A proline, flanked by a leucine and a glycine, sits in a loop near the N-terminus of the target, a DUF2171 domain-containing protein from Methylovorus. The binder set against this site is a helical minibinder of 75 residues. Every structure here is computed, and every effect on binding is a prediction rather than a measurement.

Target sequence: MSVSHAILPGMPVLSAQNTKVGTVDGLEGTNLIKLTKDEQGQHHYIPKDWVASTDNAEVKLSCDEKRAVSEWLTQPN

Starting binder: MSKEALEAIKEVLSDPEIAELKESWFKFLDGVTEEEVIEIAKENLSPKQKKILIAMYNYYLLVKAAKGGKSSKSG

Structure prediction before any mutation:
């Protein structure tokens, strides 16, 4: 029960249109997902509330990629 | 630990993307029991993801056993 829908390191994070937003590094705080480093070596953080589904070991978001990138954090708050 | 388990660990860690996530996996697995690992493996994971989970759990146990044997409290 409590372990169902696990968000695991290495899971791909996809936009609502299945474009790649990032890869799970782990969880941060109570409500954030930390993504692995981008091309610049920078970690980003997205709210867990954006997650629509975790089927097939994928983290599917409810928003499109442009909105995710425009709103994601560069440090936990 | 079996020879098969050690080879699975080597195979999984040969992927640099997985290898760089070792600390993240150890943080996730901290406090997770073997029974819980089995339950996670039964959930919506692909066969590849199940292999990674099991390998990382066994690797975590190896590292934990090595550190636990060396870092005992004085007394």

At the start, the binder's second helix lays Leu21, Ser24, Trp25 and Phe28 across the target's Leu8, Pro9 and Asp25, with Ser24 hydrogen bonding to Asp25. Ile40 and Glu43, in the third helix, meet the target's N-terminal stretch. Asn44 and Leu45 lie in the following loop, and Gln49 in the fourth helix. Substitutions always refer to the binder, and each variant is built on the running best and compared with it.

I40E+E43Q is a poorer predicted binder than the start. Ile40 rests on the target's Val3 and Leu8, whereas Glu40 only grazes Ser4, His5 and Ala6. Gln43 also loosens the contact with target Ser4. Trading a nonpolar contact for a carboxylate is a plausible cost, though either substitution could contribute.

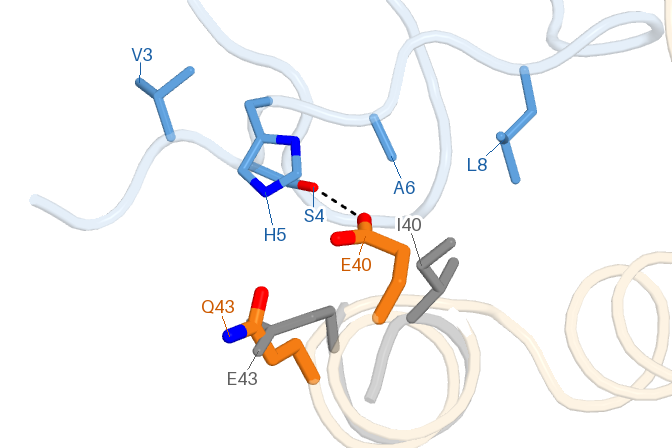
I40E+E43Q near target Val3, Ser4, His5 and Leu8, with old side chains in gray, new ones in orange and target residues in blue. In every panel, a dashed line is a polar contact in that particular model; the text goes by what most predictions agree on, which may be fewer bonds.

L21F+E43D also gives a poorer predicted binder. Phe21 keeps the leucine's contacts with target Pro9 and Asp25 and adds Gly10 and Thr36, while the shorter Asp43 moves from target Ser4 to His5. The broader contact does not explain the decline.

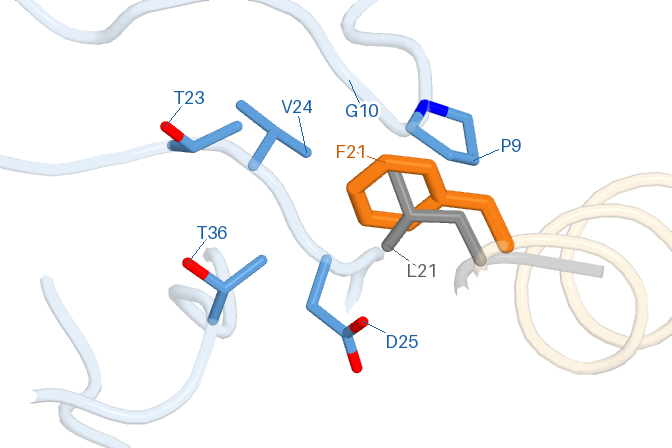
L21F beside target Pro9, Gly10, Asp25 and Thr36.

With E43D+L45W, the predicted binder is again poorer. Trp45 retains the leucine's contact with target Leu8 and reaches Ala57, but Asp43 hardly meets Ser4. The backbone hydrogen bond between binder Asn44 and target Ala57 disappears, suggesting that the loop adjusts around the bulky indole.

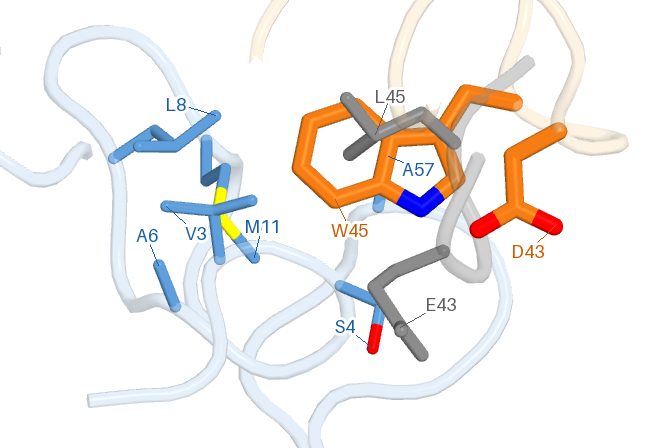
L45W+E43D with target Ser4, Leu8 and Ala57.

F28Y+Q49D yields a poorer predicted binder. Tyr28 lies against target Leu8 just as the phenylalanine does, while Asp49 nearly loses the glutamine's contact with target Ala57. A short, charged side chain may suit that nonpolar neighbor badly, although a cost from the tyrosine hydroxyl cannot be excluded.

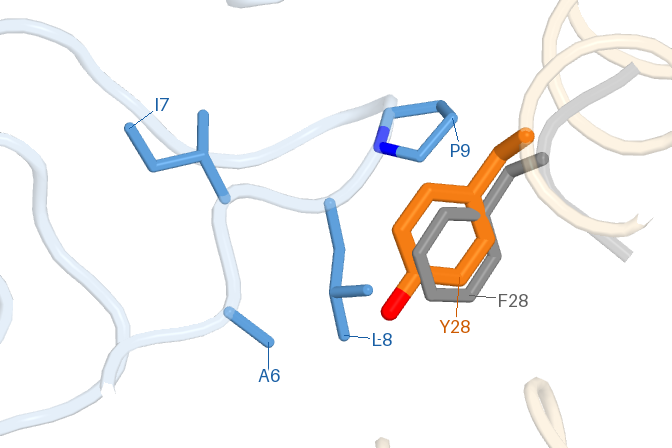
F28Y next to target Leu8 and Pro9.

L21G+L45W is a far poorer predicted binder, and the complex has no reliable placement. Glycine removes the side chain that covers target Pro9 and Asp25, and it tends to weaken helices. Either effect could matter, as could the larger residue at 45.

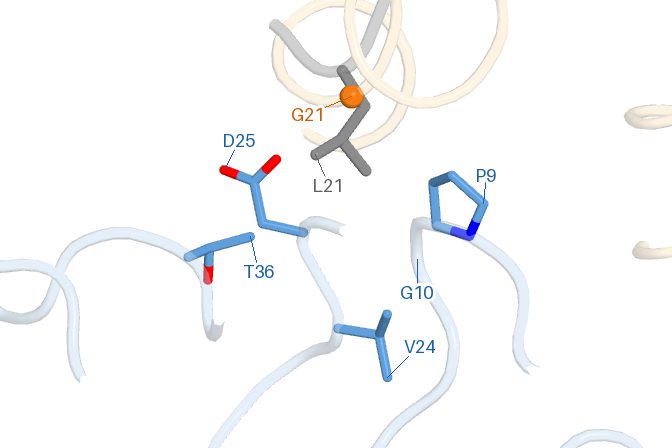
L21G laid onto the earlier design's pose, near target Pro9 and Asp25.

E43A+L45E makes a better predicted binder. Ala43 only brushes target Ser4 and His5, and Glu45 gives up Leu8 for a light touch on target Asn56. The backbone hydrogen bond from binder Asn44 to target Ala57 is lost too, so these contacts offer no clear reason for the gain. Both substitutions are carried forward. In this new running best, Ile40 rests on target Ala6 and Leu8, and Gln49 hydrogen bonds to the backbone of Ala57.

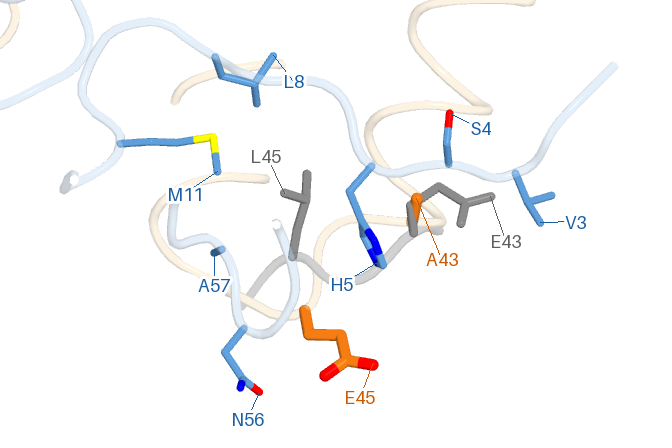
L45E+E43A with target Ser4, His5, Leu8 and Asn56.

L21F+I40P produces a far poorer predicted binder, whose position on the target is uncertain. Proline lacks the amide hydrogen needed for helical hydrogen bonding, so it may distort the third helix where Ile40 meets the target. Its effect cannot be separated from that of Phe21.

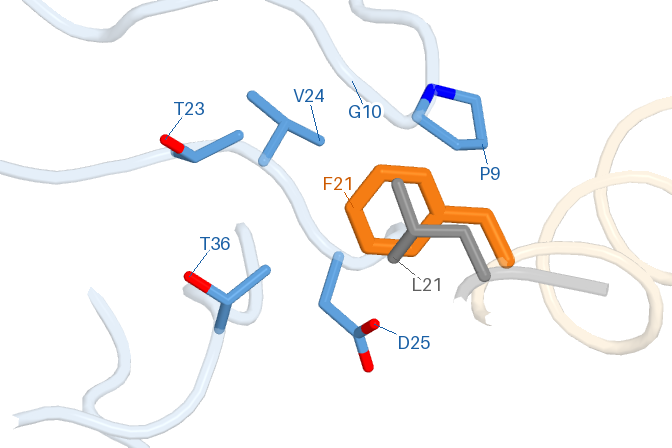
L21F in the neighborhood of target Pro9, Gly10 and Asp25.

L21F+N44L is likewise a much poorer predicted binder. Phe21 covers target Pro9, Gly10 and Thr36 but leaves Asp25. Leu44 settles on target Leu8, which the asparagine only skims, while binder Ile40 loses Leu8 and Gln49 loses its hydrogen bond to Ala57. The new contacts may come at the expense of established ones.

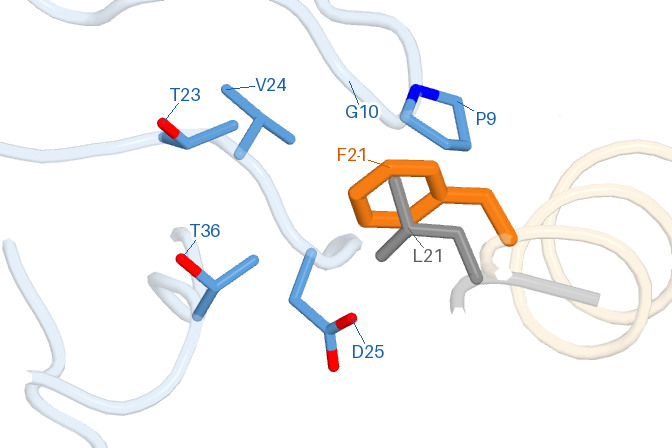
L21F with target Pro9, Gly10, Asp25 and Thr36.

E39Q+I40M is about as good a predicted binder as the running best, and is not kept. Gln39 drops the glutamate's faint contact with target Val3. Met40 keeps target Ala6 and exchanges Leu8 for Val3, which suggests that position 40 tolerates another nonpolar side chain.

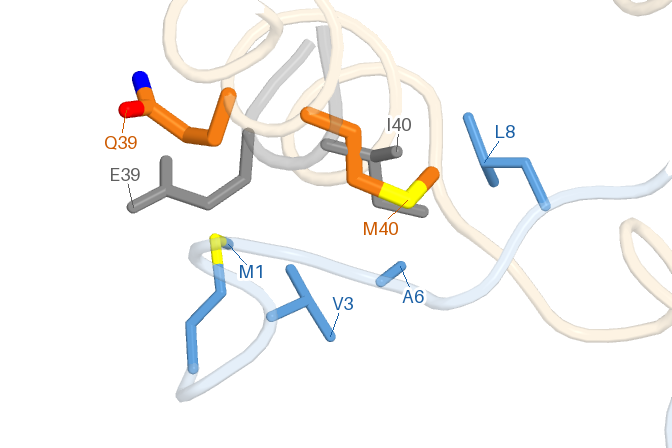
I40M+E39Q near target Val3, Ala6 and Leu8.

F28V+Q49F gives a far poorer predicted binder, and the pose shifts. Val28 still touches target Leu8 and Pro9. Phe49 lies on target Leu8 and Ala57 but cannot make the glutamine's hydrogen bond. Binder Asn44 now bonds to the Ala57 backbone and rests against that residue, while Ile40 leaves Ala6. Shrinking one side chain and stiffening and enlarging another may upset the fit around Leu8.

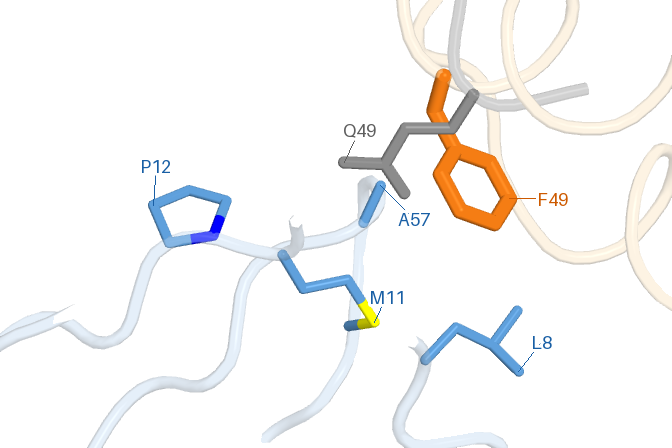
Q49F beside target Leu8, Met11 and Ala57.

For L21K+E39A, the predicted binder is far poorer and no dependable pose emerges. Glu39 has only a marginal contact with target Val3 to lose, so the lysine is the likelier cause. Although it could in principle pair with target Asp25, it replaces a branched nonpolar side chain over Pro9.

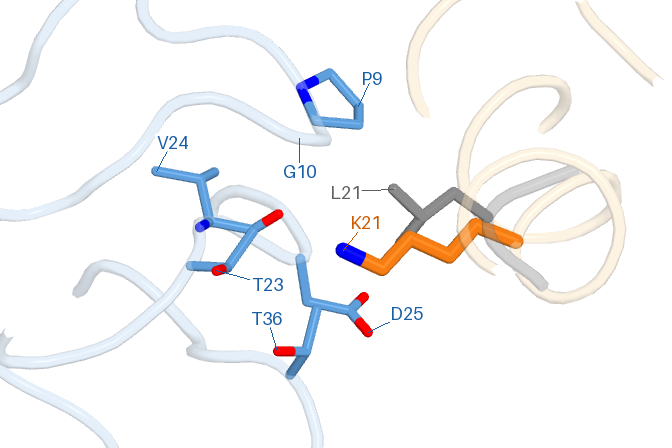
L21K laid onto the earlier design's pose, near target Pro9 and Asp25.

L21H+N44F is a far poorer predicted binder, also without a trustworthy pose. Histidine brings a polar ring to the leucine's place by target Pro9, and phenylalanine adds bulk where Asn44 lightly meets target Leu8 and Ala57. Either could disturb the fit.

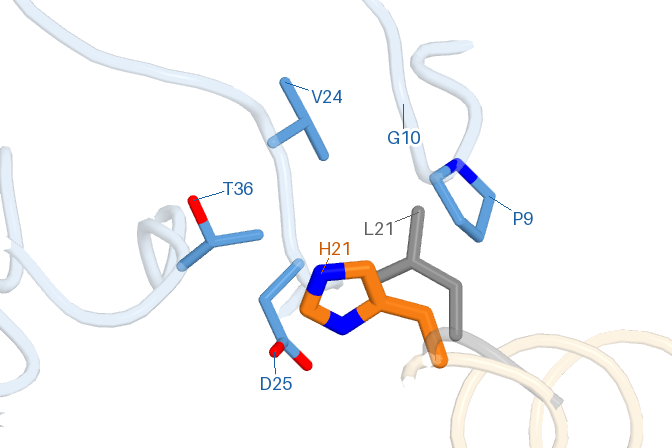
L21H laid onto the earlier design's pose, with target Pro9, Gly10 and Asp25.

W25Y+Q49M is a better predicted binder. Tyr25 gives up the tryptophan's contact with target Leu8, stays on Pro9 and gains a hydrogen bond to that proline's backbone. Met49 trades Ala57 and its hydrogen bond for contact with target Leu8 and Gly10. Binder Phe28 gains target His5, and Ile40 exchanges Ala6 for Met1 and His5. The smaller ring and flexible methionine may together allow a closer fit, though neither is tested alone. Both are carried forward into the running best.

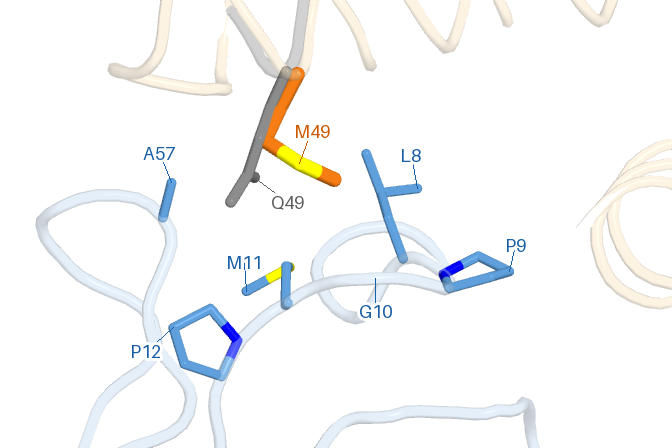
Q49M with target Leu8, Gly10 and Ala57.

S24K+E45S makes a far poorer predicted binder that cannot be placed with confidence. Ser24 hydrogen bonds to both the side chain and the backbone of target Asp25, a short-range arrangement that lysine is unlikely to copy despite its complementary charge. Glu45 by now rests on target Asn56 and bonds to its backbone. Serine may lose that grip, even as it removes a negative charge close to target Asp55.

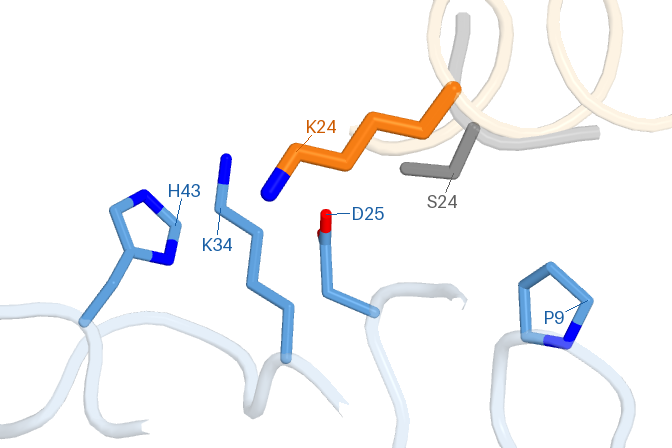
S24K laid onto the earlier design's pose, near target Pro9 and Asp25.

Y25M+E39F is a much poorer predicted binder, with an unresolved pose. Methionine has neither the tyrosine's ring to set against target Pro9 nor its hydroxyl for hydrogen bonding. That is a plausible cause, but Phe39 also puts a large nonpolar group where glutamate just reaches target Met1.

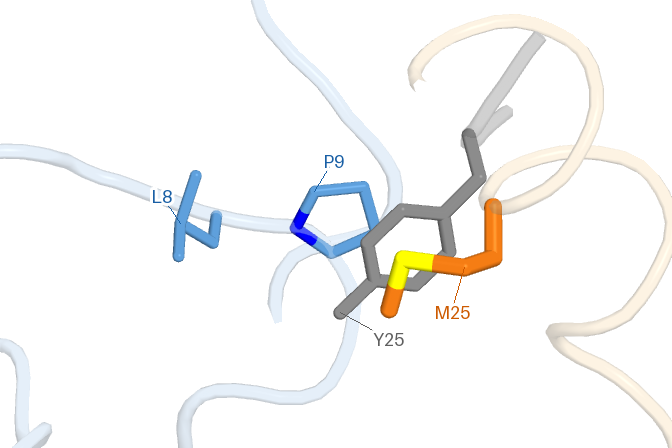
Y25M beside target Leu8 and Pro9.

K27E+E39Y results in a far poorer predicted binder. Lys27 lightly touches target Leu27 and Glu28, and Glu39 touches Met1, but neither replacement holds a steady contact. Binder Ser24 also stops packing against Asp25, Phe28 loses His5, and Ile40 loses Met1. Reversing the charge at 27 may repel the target's nearby acidic residues, though the tyrosine could share responsibility.

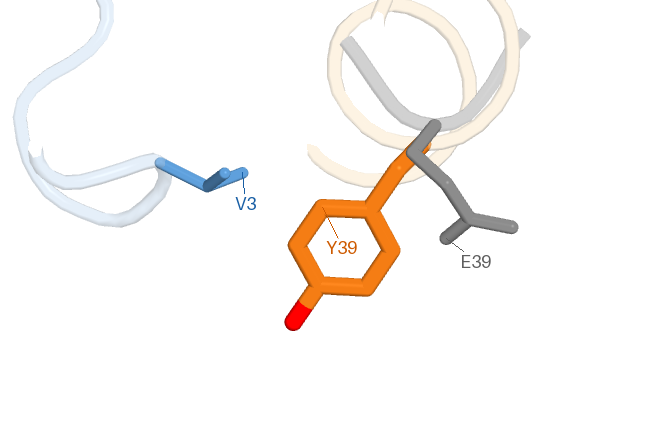
E39Y near target Val3.

The best design overall carries W25Y+E43A+L45E+Q49M. It is a far better predicted binder than the start, and its interface is modelled with confidence.

Final binder: MSKEALEAIKEVLSDPEIAELKESYFKFLDGVTEEEVIEIAKANESPKMKKILIAMYNYYLLVKAAKGGKSSKSG

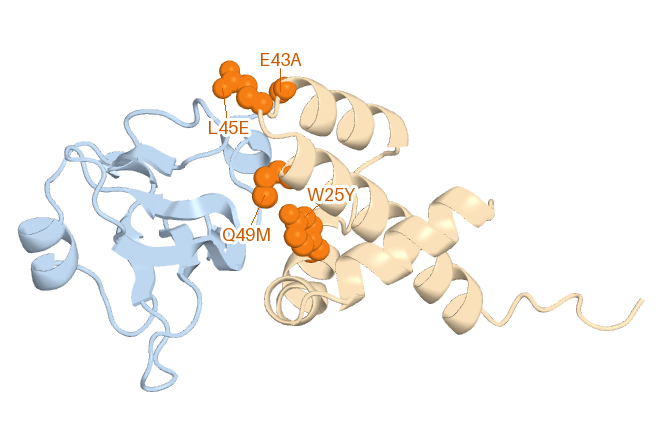
The final complex, with the target in pale blue, the binder in pale orange and side chains that differ from the start as orange spheres.

The predictions favor a binder that covers the target's Leu8 and Pro9 with well-fitted nonpolar groups and adds hydrogen bonds around them. At Pro9, that means leucine at binder position 21 and tyrosine at 25, the latter bonding to the proline's backbone. Around Leu8, it means phenylalanine at 28, a nonpolar residue such as isoleucine at 40, and flexible methionine at 49. A small hydrogen-bonding serine at 24 suits target Asp25. At the edge, the favored pair is a small alanine at 43, against target Met1, and glutamate at 45, which bonds to the Asn56 backbone despite the nearby Asp55.

The predictions argue against replacing Leu21, putting charge or proline at 40, lengthening Ser24, making position 27 acidic, or adding bulky nonpolar side chains at 39, 44 or 45. Because every variant pairs two substitutions, these preferences are inferences about individual positions.